# Side-chain mutations in a minibinder against PhaE

The target is PhaE, a subunit of bacterial poly(3-hydroxyalkanoate) polymerase. Its site is a helical surface mixing aromatic, small aliphatic and basic side chains. The 66-residue binder has two helices joined by an acidic loop.

Target sequence: MNEERPEEQQGEQHTTEEQKRRGVEKIWDATLGTWHSATFRAAKYSKLVQKKIDLNAVHKKITAAHTDLGKKIDEFYHSGTSDIMNHEEVRQMLASLSELRQQAAALEEEIATIRSQEMPTDEPHEESPPEGTA

Starting binder: LSKLDKRFDLEELVKLLEEEIEKFIDKYLDSDDDDDDDDGDFVLFLLLMYQLILSEIKEEFEKFRK

In silico complex, binder last:
Amino acid sequence: MNEERPEEQQGEQHTTEEQKRRGVEKIWDATLGTWHSATFRAAKYSKLVQKKIDLNAVHKKITAAHTDLGKKIDEFYHSGTSDIMNHEEVRQMLASLSELRQQAAALEEEIATIRSQEMPTDEPHEESPPEGTA
Amino acid sequence: LSKLDKRFDLEELVKLLEEEIEKFIDKYLDSDDDDDDDDGDFVLFLLLMYQLILSEIKEEFEKFRK
């Protein structure tokens, strides 16, 4: 009842089929890895573009505010208003410009941070080698 | 196996698309033009289409894994 007969052809067939299966699994895993990397990068770029759109919108508001300020100052000059720079309306416009500039600077910092910190060249681990506390 | 060959061609296409999209994004992010909002909307549209293509490719690969 010992069927030690030469099942070597079965052995080779089993090995060949196992090699094919491992090859397909490796290709599948590599493809999923590439897909996951591409998906994360696309999401990162989408966030960066959205922040740039927001920044451009703030810049347009600043340009409009500069135009309004120039018109107001011109109106005061032609009306003979003294001490234009201390006029309450001018001060409010300047304060609004300062707030818009702070918004733009914050958006610029966010963009720079996302571009530099989330675009590692060849260091895949999240914690930095010398100081990876997290 | 011929389905695996098609998948390999699609993977190469994805890499080429990613390279082209990255060029547009870097140019857009470095732009100092406060031009038209259409540029930002166009780049977001390209990224949306790219994400849809990636999703379609994933679903095709999952069908092969039955």

All structures and changes in binding are computed from modelled interfaces, not measured. Each candidate is made from and compared with the reference, the best design so far. Mutated positions always belong to the binder.

## E to Q at position 18, D to Y at position 37

E18 in helix 1 and D37 in helix 2 form salt bridges with target R41 and K60, respectively. Together, the mutations leave predicted affinity about unchanged, and the reference stays. Q18 packs against target A38 and R41, while Y37 finds no stable partner. New contacts, including binder D26 with target Y45, may offset the lost bridges.

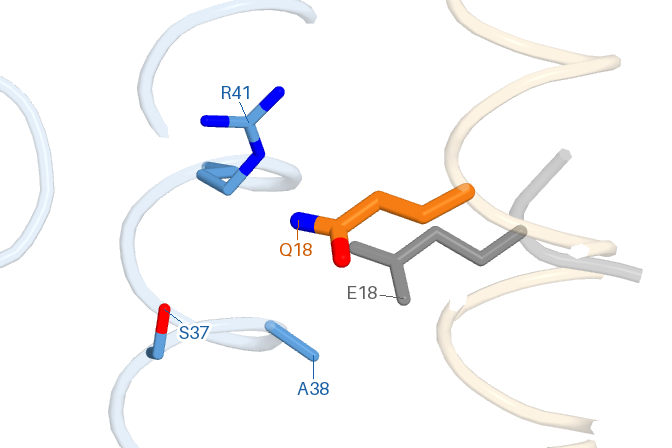
E to Q at position 18 near target S37, A38 and R41, with old side chains gray, new ones orange and target residues blue. The close-ups each come from a single predicted structure, whose polar contacts are dashed; the text follows the consensus of the predictions, so the two can differ.

## L to F at position 54

L54 in helix 2 rests on target A38 and forms a backbone hydrogen bond with W35. For this candidate, predicted binding deteriorates sharply, and the mutation is dropped. No reliable pose emerges, so crowding by the rigid ring is only a guess.

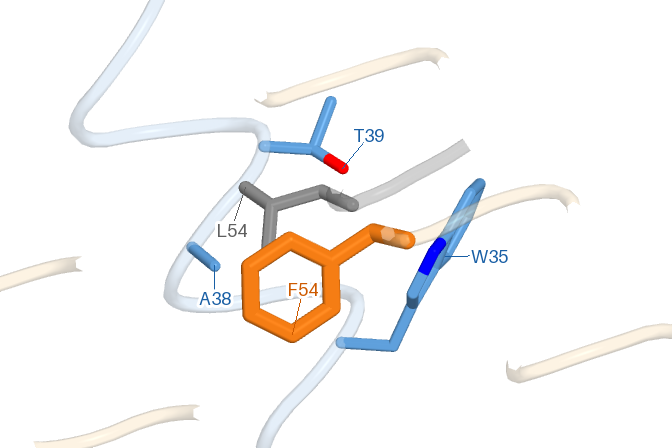
L to F at position 54, with target W35, A38 and T39.

## K to I at position 58, F to I at position 61

In helix 2, K58 lies against target W35, and F61 against W28 and T31. This candidate may well bind about as tightly as the reference, which stays. I58 meets target W35 and H36, and I61 meets W28, L32 and W35, suggesting that aliphatic groups can also cover these tryptophans.

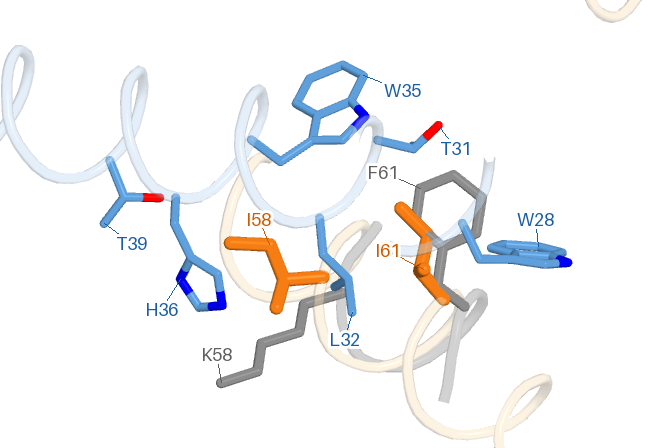
K to I at position 58 and F to I at position 61, around target W28, L32, W35 and H36.

## R to N at position 7, S to Y at position 31

R7 in helix 1 packs against and hydrogen-bonds to target T31, while loop residue S31 makes a backbone hydrogen bond with target K52. Should the binder carry both mutations, its predicted affinity falls, so neither is kept. N7 loses steady contact and Y31 only grazes target K52. Either loss could contribute.

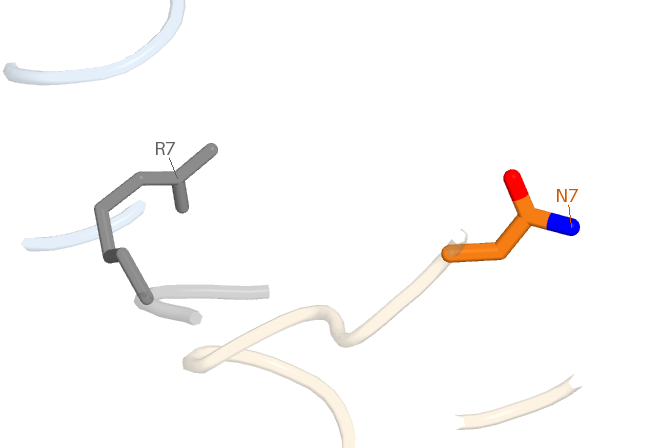
R to N at position 7, with the old binder superposed on the new pose and no target residue close enough to draw.

## R to Y at position 7, L to K at position 54, F to E at position 61

R7, L54 and F61 cover target W28, T31, W35 and A38. Adding these mutations should make binding much weaker, and they are discarded. The model finds no dependable pose. Placing charges against a largely nonpolar surface is a plausible cause.

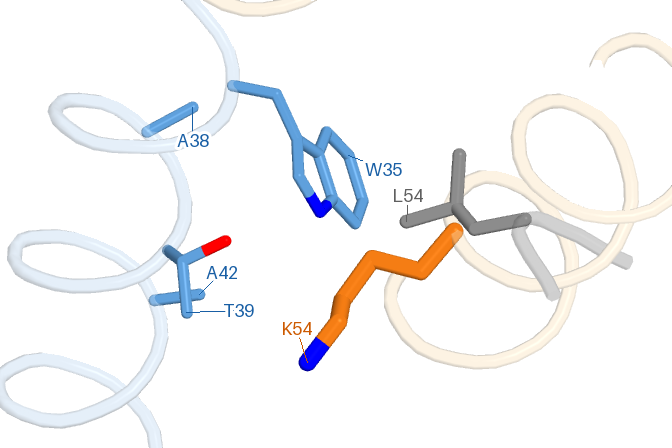
L to K at position 54, with target W35, A38, T39 and A42.

## E to D at position 18, L to I at position 47

E18 pairs with target R41, and L47 in helix 2 sits against target Y45, S46 and V49. With both mutations, the binder is expected to bind much more tightly and becomes the reference. D18 keeps the salt bridge and adds packing against target R41, while I47 keeps the same partners. The shorter acid and branched hydrophobe may fit more closely, but their contributions are not separated.

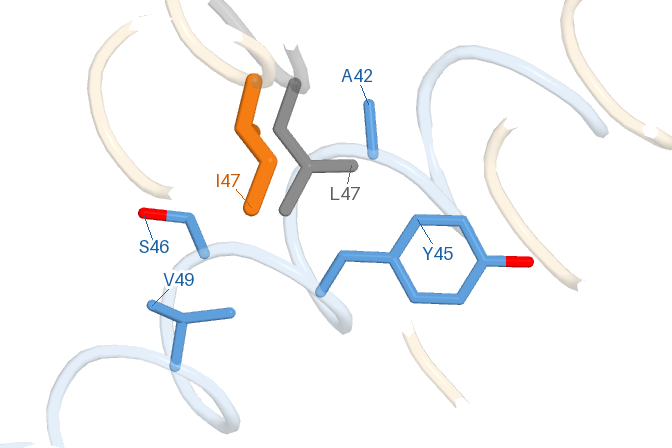
L to I at position 47, with target A42, Y45, S46 and V49.

## E to R at position 11, Q to N at position 51

E11 in helix 1 touches target T31 and hydrogen-bonds to T34, while Q51 in helix 2 brushes target A42 and A43. These mutations greatly lower predicted affinity and are dropped. R11 packs against target A30, T31 and T34 without the hydrogen bond, and N51 remains marginal. The lost bond or reversed charge may be responsible.

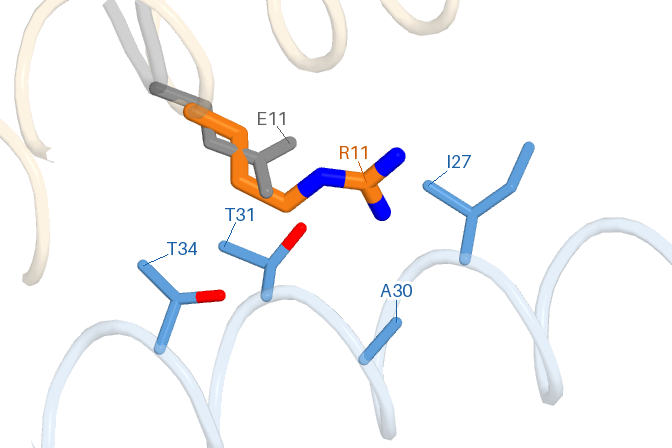
E to R at position 11, with target I27, A30, T31 and T34.

## I to V at position 25

I25 in helix 1 contacts target Y45. For this candidate, binding probably improves, and it becomes the reference. V25 touches both target Y45 and V49, and binder Y28 gains packing with target I53 and a hydrogen bond to N56. Removing a methyl group may let the helix settle closer.

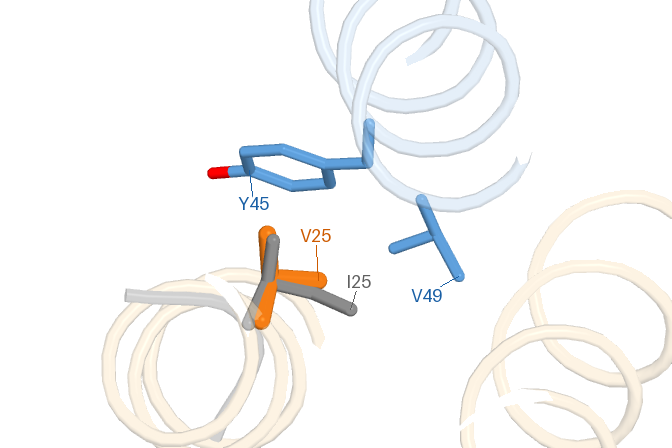
I to V at position 25, with target Y45 and V49.

## D to S at position 18, D to E at position 34, I to Y at position 47

D18 bridges to target R41, loop residue D34 skims target N56, H59 and K60, and I47 covers target Y45, S46 and V49. This candidate may well bind far less tightly and is set aside. E34 reaches target H59 and T63, but S18 loses the bridge, Y47 leaves target S46 and V49, and binder Y28 loses its recent gains. The bulky tyrosine may disturb the central packing.

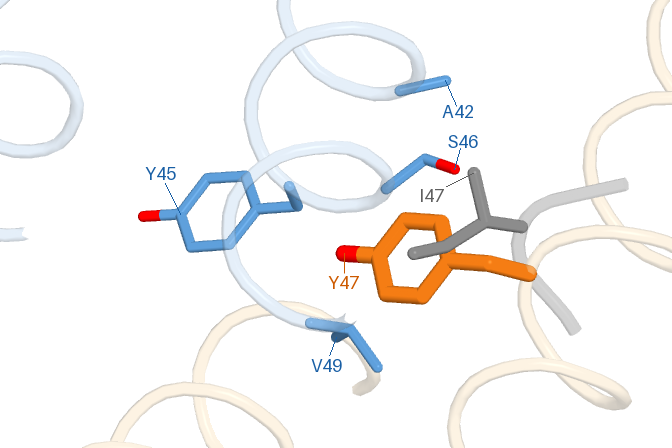
I to Y at position 47, with target A42, Y45, S46 and V49.

## V to I at position 14, D to L at position 34, R to L at position 65

V14 in helix 1 touches target T34, binder D34 skims target N56, H59 and K60, and R65 in helix 2 rests on target W28. Should the binder carry these mutations, its predicted affinity rises, and all enter the reference. I14 keeps its partner. L34 packs against target N56, H59 and K60, and L65 against V24, E25 and W28, with backbone hydrogen bonds to target K60 and R21, respectively. Broader packing at both ends of the site is the likely joint benefit.

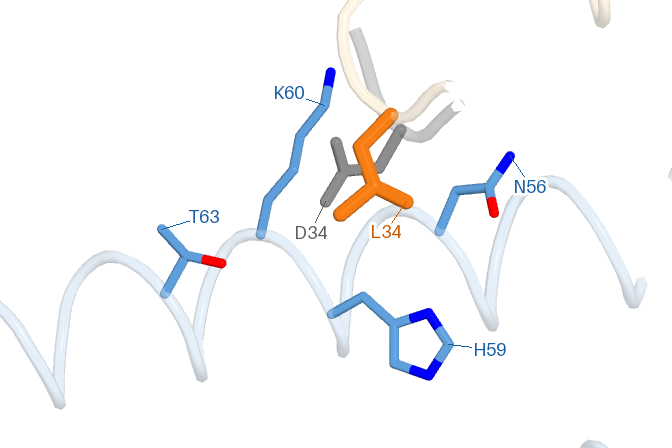
D to L at position 34, with target N56, H59, K60 and T63.

## V to I at position 43

V43 in helix 2 contacts target V49. Adding this mutation should make binding little different, and the reference stays. I43 still touches target V49 while binder I47 loses it, suggesting that packing is merely redistributed.

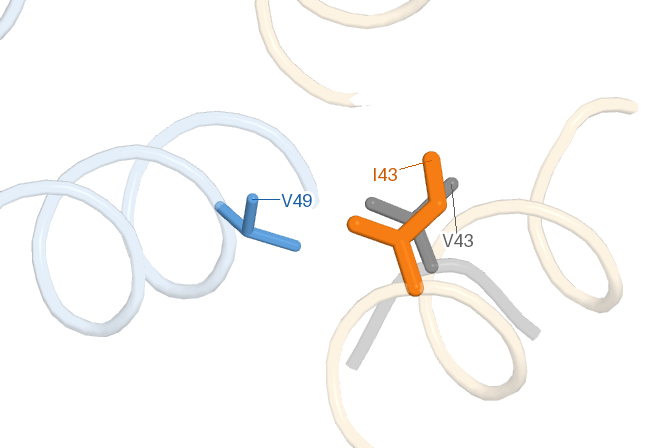
V to I at position 43, with target V49.

## R to M at position 7

R7 now has no stable target partner. With methionine, the binder is expected to bind about as tightly, so the reference stays. M7 reaches target W28, but binder K58 loses that tryptophan, possibly cancelling the gain.

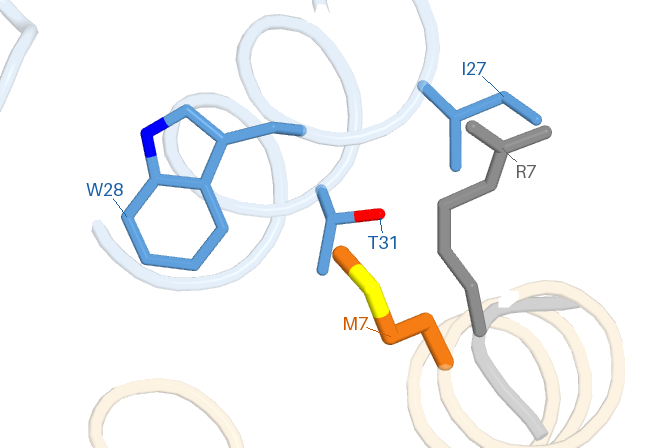
R to M at position 7 near target I27, W28 and T31, with the old binder superposed on the new pose.

## E to Q at position 22, D to E at position 37, L to K at position 54

E22 in helix 1 bridges to target R41 and touches Y45, D37 bridges to target K60, and L54 contacts target W35 and A38. These mutations sharply lower predicted affinity and are discarded. Both bridges vanish, although Q22 hydrogen-bonds to target Y45. K54 keeps its partners and adds target T39, but its charge may suit this patch poorly.

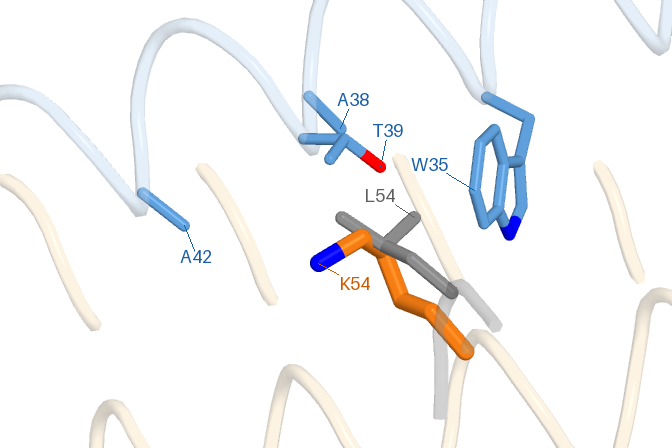
L to K at position 54, with target W35, A38, T39 and A42.

## L to Q at position 13, Y to F at position 50

L13 in helix 1 has no steady target contact, and Y50 in helix 2 rests on target A42. For this candidate, binding probably persists about unchanged, and the reference stays. Q13 remains unengaged and F50 shifts to target A38, suggesting that the hydroxyl is dispensable.

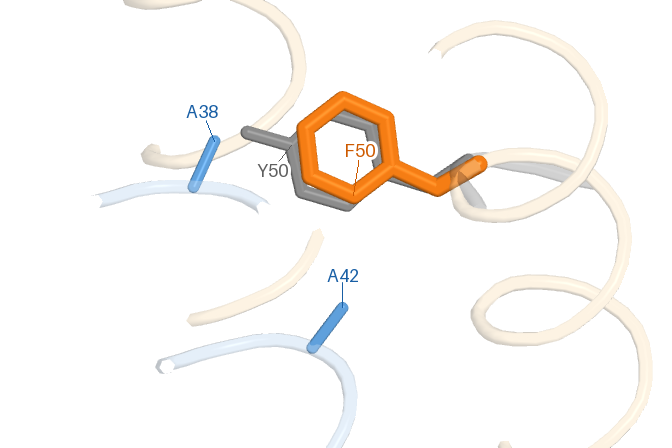
Y to F at position 50, with target A38 and A42.

## L to E at position 29, G to A at position 40

L29 in helix 1 packs against target L48, K52 and R115, with a backbone hydrogen bond to K52. G40 in helix 2 lightly touches target V49 and I53. This candidate may well bind far less tightly and is dropped. Without a reliable pose, lost leucine packing and crowding by alanine both remain possible.

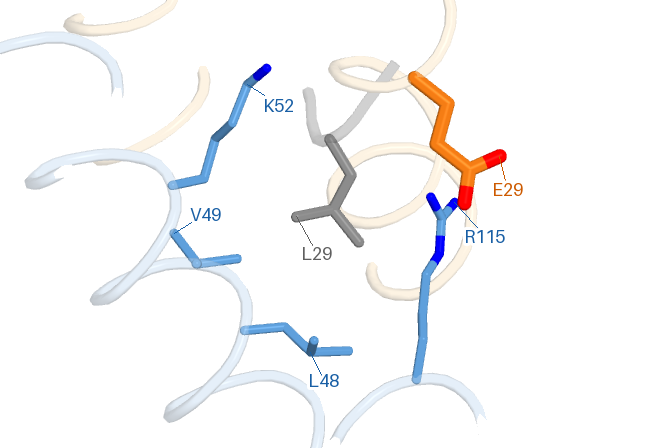
L to E at position 29 near target L48, V49, K52 and R115, with the candidate superposed on the earlier pose.

## R to M at position 7, Y to F at position 50, F to M at position 61

R7 is unengaged, Y50 touches target A42, and F61 covers target V24, I27 and W28. Should the binder carry these mutations, its predicted affinity holds roughly steady, and the reference stays. F50 keeps its partner, M7 meets target I27, W28 and T31, and M61 meets W28, T31, L32 and W35. Losses at binder L10, K58 and F64 may balance these gains.

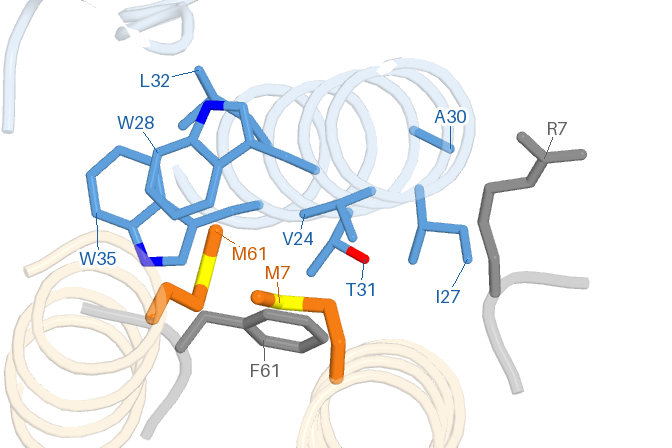
R to M at position 7 and F to M at position 61, around target I27, W28, T31, L32 and W35.

## R to M at position 7, L to K at position 44, L to I at position 54

R7 lacks a partner, L44 in helix 2 covers target V49, Q50 and I53, and L54 contacts target W35 and A38. Adding these mutations should make binding weaker, and none is kept. M7 touches target I27, K44 hydrogen-bonds to Q50 beside nonpolar V49 and I53, and I54 loses W35. Since M7 alone is neutral, the other mutations are likelier causes.

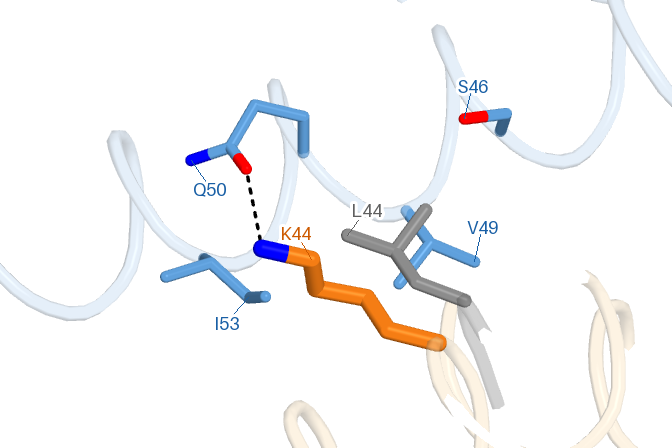
L to K at position 44, with target S46, V49, Q50 and I53.

## L to P at position 34

L34 in the loop contacts target N56, H59 and K60. With proline, the binder is expected to bind about as tightly, and the reference stays. P34 retains target N56 and H59 but loses K60, so that contact appears dispensable.

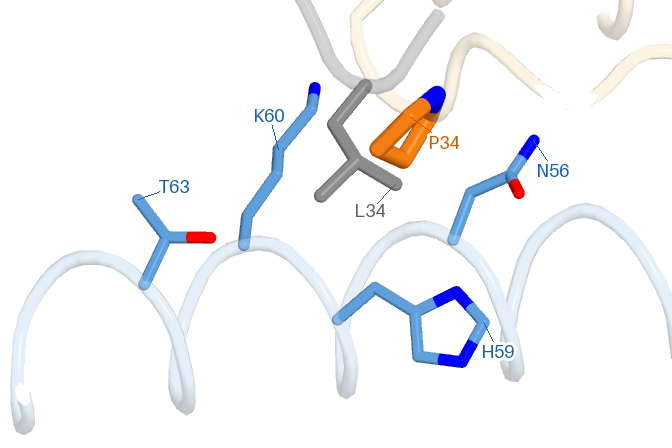
L to P at position 34, with target N56, H59, K60 and T63.

## The best design and what the predictions favor

The best design carries I14, D18, V25, L34, I47 and L65. Its modelled interface is confident, and its predicted binding is much stronger than that of the starting binder.

Final binder: LSKLDKRFDLEELIKLLDEEIEKFVDKYLDSDDLDDDDDGDFVLFLILMYQLILSEIKEEFEKFLK

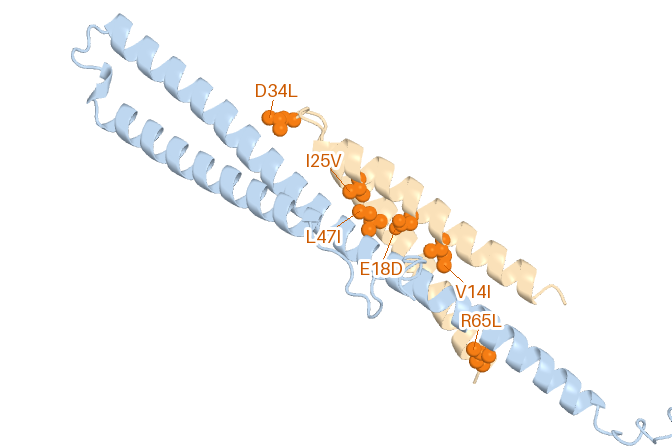
The final complex, with the target pale blue, the binder pale orange and mutated side chains as orange spheres.

The predictions favor compact aliphatic side chains around target Y45 and V49: binder V25 and I47, flanked by L29 and L44. They favor leucine at position 54 against target W35 and A38, since every candidate replacing it fares worse, although only phenylalanine is tested alone. Nonpolar residues at positions 34 and 65 extend the packing toward target H59 and W28.

The favored polar contacts are binder D18 and E22 with target R41, binder E11 with target T34, and binder Y28 with target N56. Positions 43, 50, 58 and 61 tolerate the nonpolar alternatives tried, without predicted gain.

The main things to avoid are aromatic rings at positions 47 and 54, charges at positions 29, 44, 54 and 61, and charge reversal at position 11. Most of these cautions are inferred from candidates carrying several mutations.